# Reading an antibody interface, one substitution at a time

Our target is a bacterial FAS1-like dehydratase domain-containing protein.

Here is its sequence: MIDKKWIGYESPPSELSLERSRLRFFAKSIGETSAIYTDVEAARAAGYADLPAPPTFLFAAEMDSRASDLLLQTLEIPIAKILHGEQSFCYHQTVCAGDSITVRSRVDDIYVKKNGALEFVVKTSRATNQNNDLVAEMRSVIVVRN

And here is our starting Fv, with heavy chain (HC) and light chain (LC) each numbered sequentially: VH: QVQLQESGPGLVKPSETLSLTCTVSGFSISDYYLHWVRQAPGKGLEWLGVIKIGVFDVYNTPFTSRLTISVDTSKNQFSLKLSSVTAADTAVYYCARSEYTAIDHWGQGTLVTVSS VL: EIVLTQSPDFQSVTPKEKVTITCRASQSIGSPLHWYQQKPDQSPKLLIKHADTLVSGIPSRFSGSGSGTDFTLTINSLEAEDAATYYCQQVYQYPRTFGQGTKLEIK

Predicted complex (target, then binder):
């Protein structure tokens, strides 16, 4: 049983530098074919400062981060018991190659269903750029099967 | 029973590489966070680093250029190498494990002396 | 890096007395802080995890409290076997860090 004391826990901030190679690789992995995500000249012609991050990039990067592993480690959640859960995001500004992003996460809720057979952790995250502008808000529900 | 045992030379010359092996029993090194911690004589505990196989490794800041933690899953062993040692590296070295963040099992510790 | 400062560094104590050891973090860390006991010539032993959770097999005279920056280990009627050095450890972030230690001796 995940301890409810962790409601309100704020993880250490994680840092992400957006590099062209990482953005190109992500676009390819999600099947994105638009040239704006792979060709800097095409991106600039479309009005971006550099390669824009494809949708969901910040969420995927956070999920693969050391900060995500640290959260599971702290809450003592075994990775083998994790199921797919809900994900949503609100995108406020485009981020591009060359940007530095800081993500801060908070555990908003922990609850159970099916008499403890399913446990749920609601995590919200806020992403800010190098100018301290809010660029995205993300919500995920981590589902643990017992 | 969960057991961890450090082994390696107890005496190392300055500028050489300190090398230790942790042999474990009662668990698989693939399933746990694996730590090295040291303690200079009469001093406090100093965390050196951690590895989680297939996930990451992290070293304490002063050691990032000269410390390596490595694993041998076939022998269920993990190892420490600390290069360019000085007398300041004289300490008892512990290997240890954690399921998550709390180190629940420690080796006996082995004294390594750095001396000409 | 998060620095943990323990107080006192050393204390000579009488059996049956209540003993309080403090650990102060250089920044707010929430609850991910552990306490270890190290008896002379022995390996450290985990006592308390996440500020307040007593580890199975540890005597109930040990307790922990605190959150944020200020943490306390309490021994509520000291036994002679409790003569040891006590360390706090933060596990909020990497690198992990220990306090400098608090040595308890029996009078």
């Amino acid at each position: 049983m995940i301890d409810k004391k962790w409601i309100g826990y704020e993880s250490p901030p994680s840092e992400l530098s957006l590099e062209r190679s990482r953005l190109r690789f992500f676009a390819k992995s999600i099947g994105e074919t638009s040239a704006i995500y792979t060709d800097v000249e095409a991106a600039r012609a479309a009005g971006y400062a550099d390669l824009p991050a494809p949708p969901t990039f910040l969420f995927a990067a956070e999920m693969d981060s050391r900060a995500s592993d640290l959260l599971l480690q702290t809450l003592e959640i075994p990775i083998a018991k994790i199921l797919h859960g809900e994900q949503s995001f609100c995108y406020h500004q485009t981020v591009c190659a060359g940007d530095s992003i800081t993500v801060r996460s908070r555990v908003d809720d922990i609850y159970v269903k099916k008499n403890g057979a399913l446990e749920f952790v609601v995590k919200t995250s806020r992403a800010t750029n190098q100018n301290n502008d809010l660029v995205a808000e993300m919500r995920s529900v981590i589902v643990v099967r017992n | 029973q969960v057991q961890l045992q450090e082994s390696g030379p107890g005496l190392v010359k300055p500028s050489e590489t300190l090398s230790l092996t942790c042999t474990v029993s009662g668990f698989s090194i693939s399933d746990y966070y694996l730590h090295w911690v040291r303690q200079a004589p009469g001093k406090g505990l100093e965390w050196l680093g951690v590895i989680k196989i297939g996930v990451f490794d992290v070293y304490n800041t002063p050691f990032t250029s000269r410390l390596t933690i490595s694993v041998d899953t076939s022998k269920n062993q993990f190892s420490l190498k600390l290069s360019s040692v000085t007398a300041a590296d004289t300490a008892v070295y512990y290997c240890a494990r954690s399921e998550y963040t709390a180190i629940d099992h420690w080796g006996q510790g082995t004294l390594v002396t750095v001396s000409s | 890096e998060i620095v943990l400062t323990q107080s006192p560094d050393f204390q000579s104590v009488t059996p049956k007395e209540k003993v309080t050891i403090t650990c102060r973090a250089s920044q707010s860390i929430g609850s991910p802080l552990h306490w270890y006991q190290q008896k002379p010539d022995q390996s450290p032993k985990l006592l308390i995890k996440h500020a307040d959770t007593l580890v199975s097999g540890i005597p109930s005279r040990f307790s922990g409290s605190g959150s944020g920056t200020d943490f306390t280990l309490t021994i509520n009627s000291l036994e002679a076997e409790d003569a040891a050095t006590y360390y706090c450890q933060q596990v909020y972030q990497y690198p992990r860090t220990f306090g400098q230690g608090t040595k308890l001796e029996i009078k």

Every structure and binding outcome here is computed, and none is measured.

## 1. HC F56→Y

When you put HC F56→Y into the binder, predicted affinity holds. In CDR-H2, phenylalanine only grazes target D69 and Q73. Tyrosine adds a hydroxyl, hydrogen-bonds to both and rests against D69, while LC Y92 gains a bond to the backbone of target S11. Perhaps these bonds merely replace bonds to water. We keep the start as the parent sequence, our best design so far.

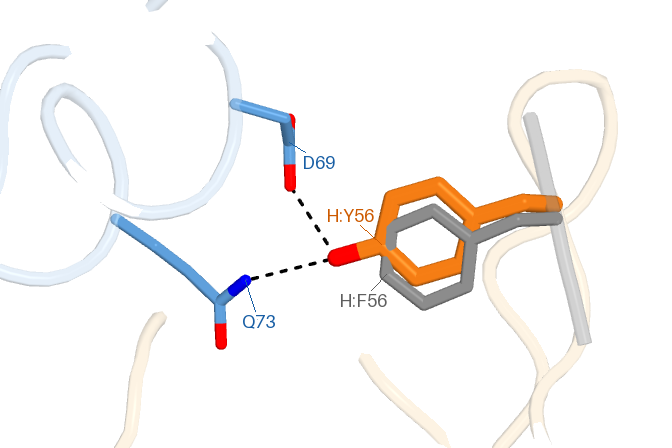
HC F56→Y beside target D69 and Q73, with the old side chain gray, the new one orange and target residues blue. In every panel, a dashed line is a polar contact in that particular model; the text follows the consensus of the predictions, so the two can differ.

## 2. HC Y100→M

Against the target, the HC Y100→M variant is predicted to perform far worse than the parent sequence. This CDR-H3 tyrosine lies against target Q73, E76 and I77, where a helix gives way to a loop. With methionine, the antibody cannot be placed reliably. A flexible chain may be a poor replacement for that broad ring.

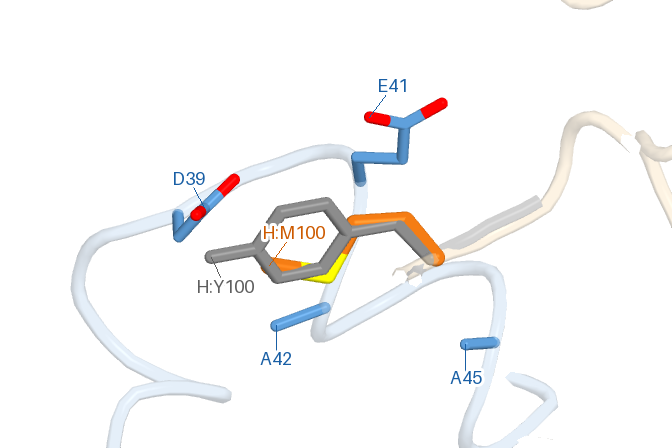
HC Y100→M near target D39, E41, A42 and A45, with the old binder laid onto the new pose.

## 3. LC D52→L

The computed verdict on LC D52→L is sharply reduced binding. The CDR-L2 aspartate forms a salt bridge with target K5. Leucine, similar in shape but uncharged, finds no lasting partner, and the antibody docks differently. That suggests the charge pair helps set the orientation.

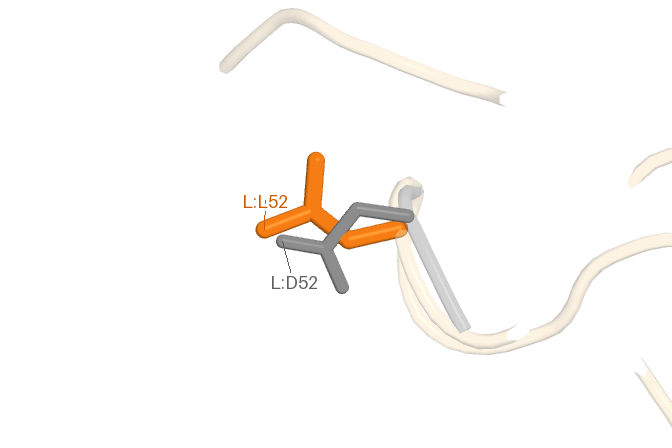
LC D52→L, with the old binder laid onto the new pose.

## 4. LC P32→A

How does LC P32→A stand against the parent sequence? It underperforms badly in the prediction. Proline in CDR-L1 sits against target W6, and the alanine variant has no dependable binding mode. Proline both stiffens a loop and stacks well on aromatic rings, so either loss could matter.

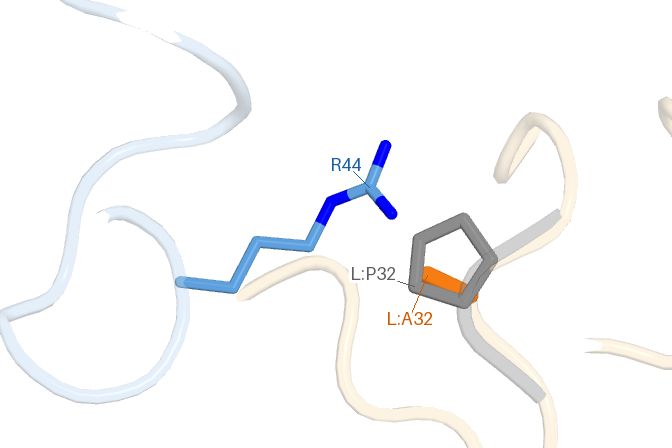
LC P32→A near target R44, with the old binder superimposed on the new pose.

## 5. LC S31→T

LC S31→T, compared with the parent sequence, is predicted to reduce affinity greatly. This CDR-L1 serine also touches target W6, and one extra methyl group leaves the docking uncertain. We might suspect crowding beside the tryptophan, but we have no trustworthy contacts to confirm it.

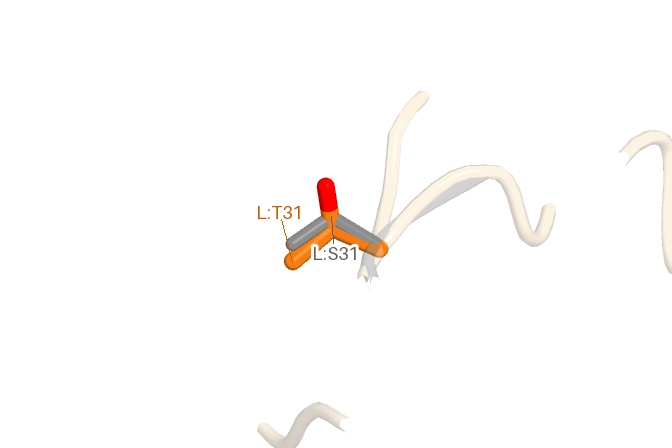
LC S31→T, with the old binder superimposed on the new pose.

## 6. HC Y100→G

Next comes HC Y100→G, and relative to the parent sequence, modelled binding deteriorates. Tyrosine's packing on target Q73, E76 and I77 dwindles to a faint touch on the first two. HC V55 picks up target I79, but LC Y92 loses its contact with target Y9 and its bond to the E10 backbone. Again, the ring seems to matter, though the contacts don't tell us why glycine costs less than methionine.

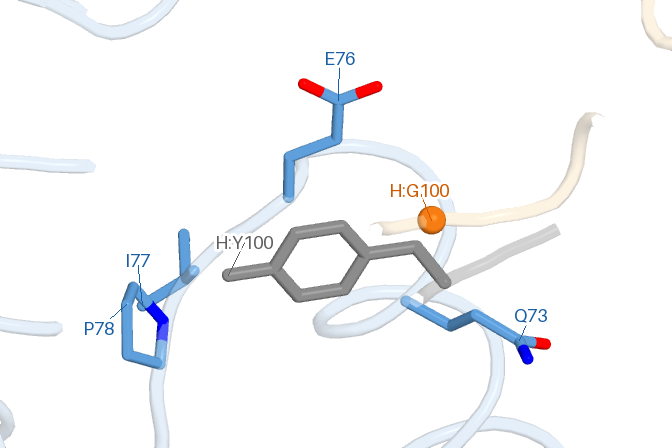
HC Y100→G with target Q73, E76, I77 and P78.

## 7. HC V55→L

When you put HC V55→L into the binder, predicted affinity rises. Valine in CDR-H2 just brushes target D69, while leucine makes no consistent target contact, and LC Y92 loses its bond to the backbone of target E10. So the contacts don't explain the gain, although an effect on loop shape is conceivable. This variant becomes the parent sequence.

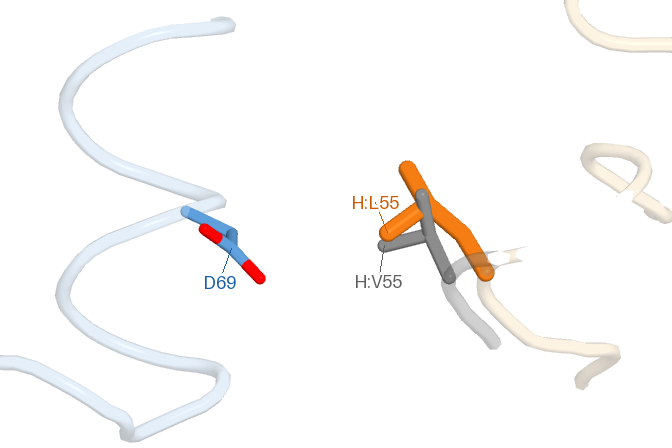
HC V55→L with target D69.

## 8. HC Y100→L

The HC Y100→L variant performs far worse in the prediction than the parent sequence. Tyrosine here leans on target Q73 and E76, whereas leucine yields no convincing complex. Taken with methionine, this suggests that a hydrophobic side chain alone is not enough at this largely polar patch.

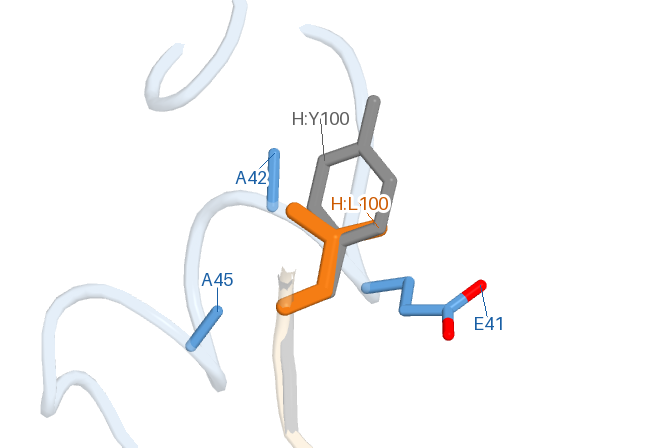
HC Y100→L near target E41, A42 and A45, with the old binder laid onto the new pose.

## 9. LC Y92→S

The verdict on LC Y92→S is much weaker predicted binding. This CDR-L3 tyrosine spreads across Y9, S11 and P12 in a target loop. With serine, the antibody's position is unresolved. Serine keeps a hydroxyl, so what we are probably missing is the ring's reach and surface.

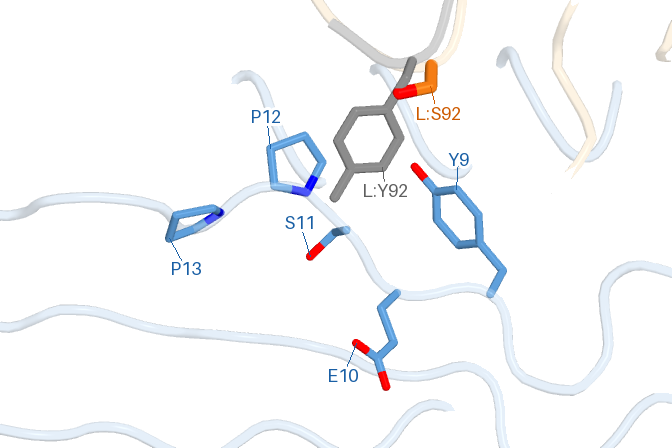
LC Y92→S with target Y9, E10, S11, P12 and P13.

## 10. LC H50→Q

Set LC H50→Q against the parent sequence, and its computed binding falls far short. Like histidine, glutamine at this CDR-L2 position makes a backbone hydrogen bond with target K5 and contacts W6. But the bond to target E76 disappears, and LC P32 comes away from target Y9. Histidine's rigid ring may aim a donor at the glutamate in a way the flexible amide does not.

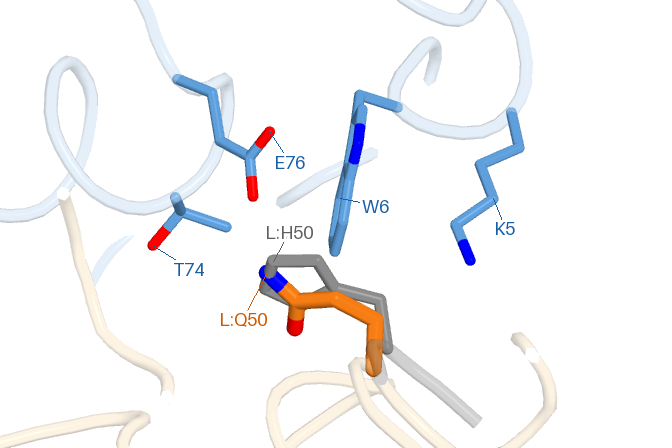
LC H50→Q with target K5, W6, T74 and E76.

## 11. LC R96→F

LC R96→F, compared with the parent sequence, is predicted to enhance affinity. In CDR-L3, we trade arginine's hydrogen bond to target Q73 for phenylalanine's packing against target L70. HC F56 also gains contact with target R66, and LC H50 with target T74. A neutral ring plausibly suits that helical leucine, and removing a positive charge may help on a helix that carries R66. We carry this substitution forward.

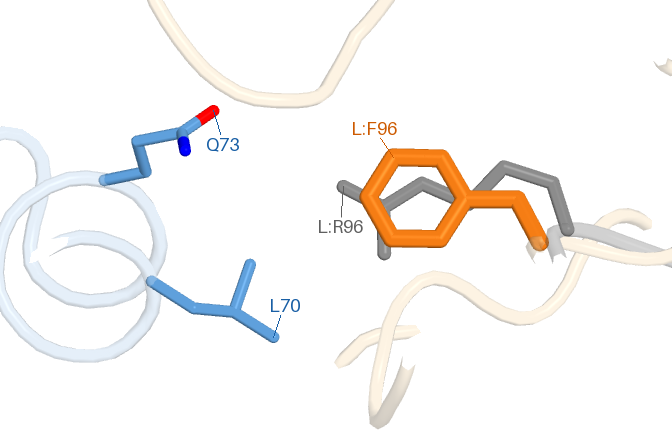
LC R96→F with target L70 and Q73.

## 12. LC Q93→S

Turn to LC Q93→S, and modelled binding is essentially unchanged. Both residues meet target P12 from CDR-L3, so glutamine's extra length appears dispensable. The parent sequence keeps glutamine.

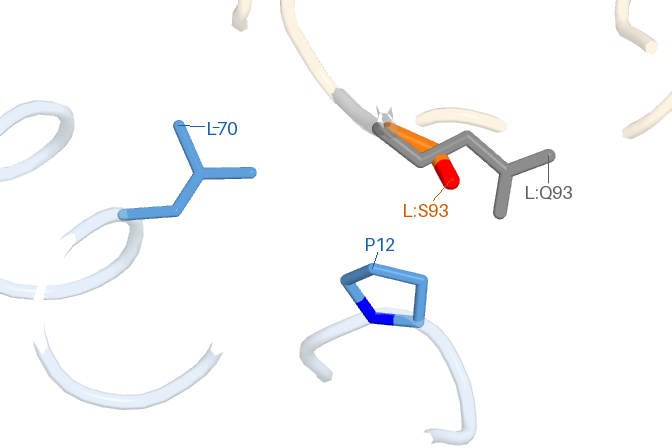
LC Q93→S with target P12 and L70.

## 13. HC V58→I

When you put HC V58→I into the binder, expected affinity holds. Either branched side chain reaches target R66 from CDR-H2, although with isoleucine, HC F56 loses its own contact there. The added carbon brings no evident benefit, so valine stays.

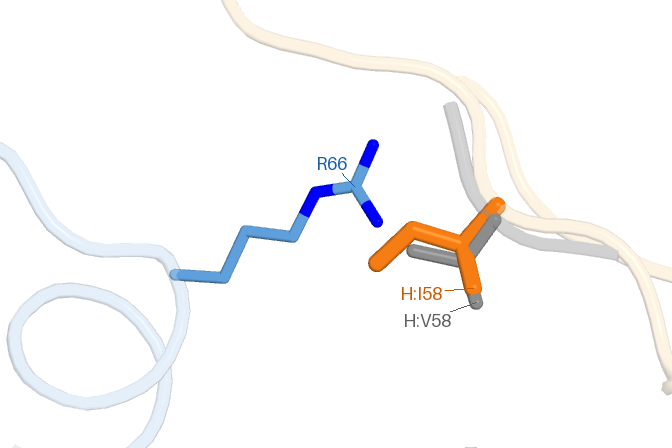
HC V58→I with target R66.

## 14. HC F56→L

Against the target, the HC F56→L variant is predicted to perform on par with the parent sequence. Phenylalanine now contacts target R66 and D69. Leucine keeps only D69, but HC L55 settles against that aspartate too, perhaps compensating. We retain phenylalanine.

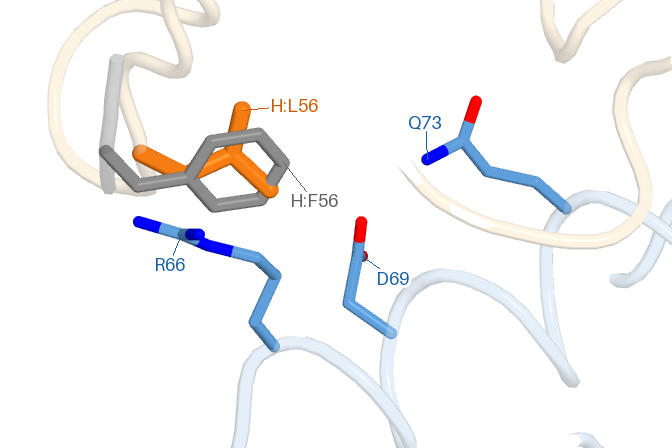
HC F56→L with target R66, D69 and Q73.

## What this target wants

Our best design carries HC V55→L and LC R96→F. It has a confidently modelled interface and is predicted to bind far better than the start.

Here is its sequence: VH: QVQLQESGPGLVKPSETLSLTCTVSGFSISDYYLHWVRQAPGKGLEWLGVIKIGLFDVYNTPFTSRLTISVDTSKNQFSLKLSSVTAADTAVYYCARSEYTAIDHWGQGTLVTVSS VL: EIVLTQSPDFQSVTPKEKVTITCRASQSIGSPLHWYQQKPDQSPKLLIKHADTLVSGIPSRFSGSGSGTDFTLTINSLEAEDAATYYCQQVYQYPFTFGQGTKLEIK

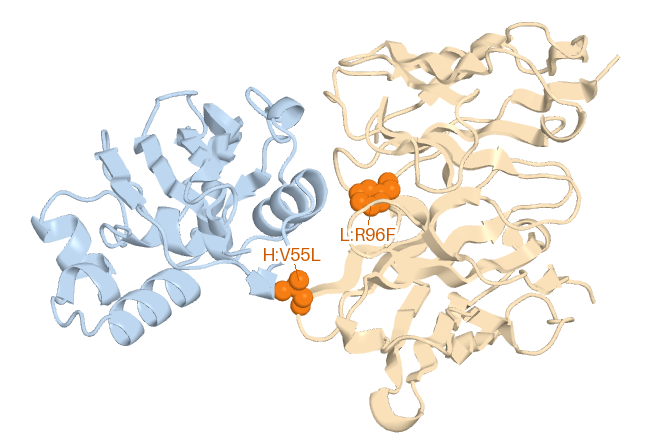
The whole final complex, with the target pale blue, the binder pale orange and side chains that differ from the start as orange spheres.

Around target K5 and W6, the predictions favor a small serine at LC 31, proline at LC 32, histidine at LC 50 and a negative charge at LC 52. They favor tyrosine at LC 92, over the target's Y9 to P12 loop, and at HC 100, against target Q73, E76 and I77. They also prefer phenylalanine to arginine at LC 96, facing target L70, and leucine to valine at HC 55, for reasons that remain unclear.

HC Y33, HC T101 and LC Y94 also meet target Q73, and LC K49 pairs with target E76, but no variant tests them. We see room for tyrosine or leucine at HC 56, isoleucine at HC 58 and serine at LC 93.

What the predictions discourage is removing the ring at HC 100 or LC 92, breaking the salt bridge to target K5, or making even modest substitutions beside target W6.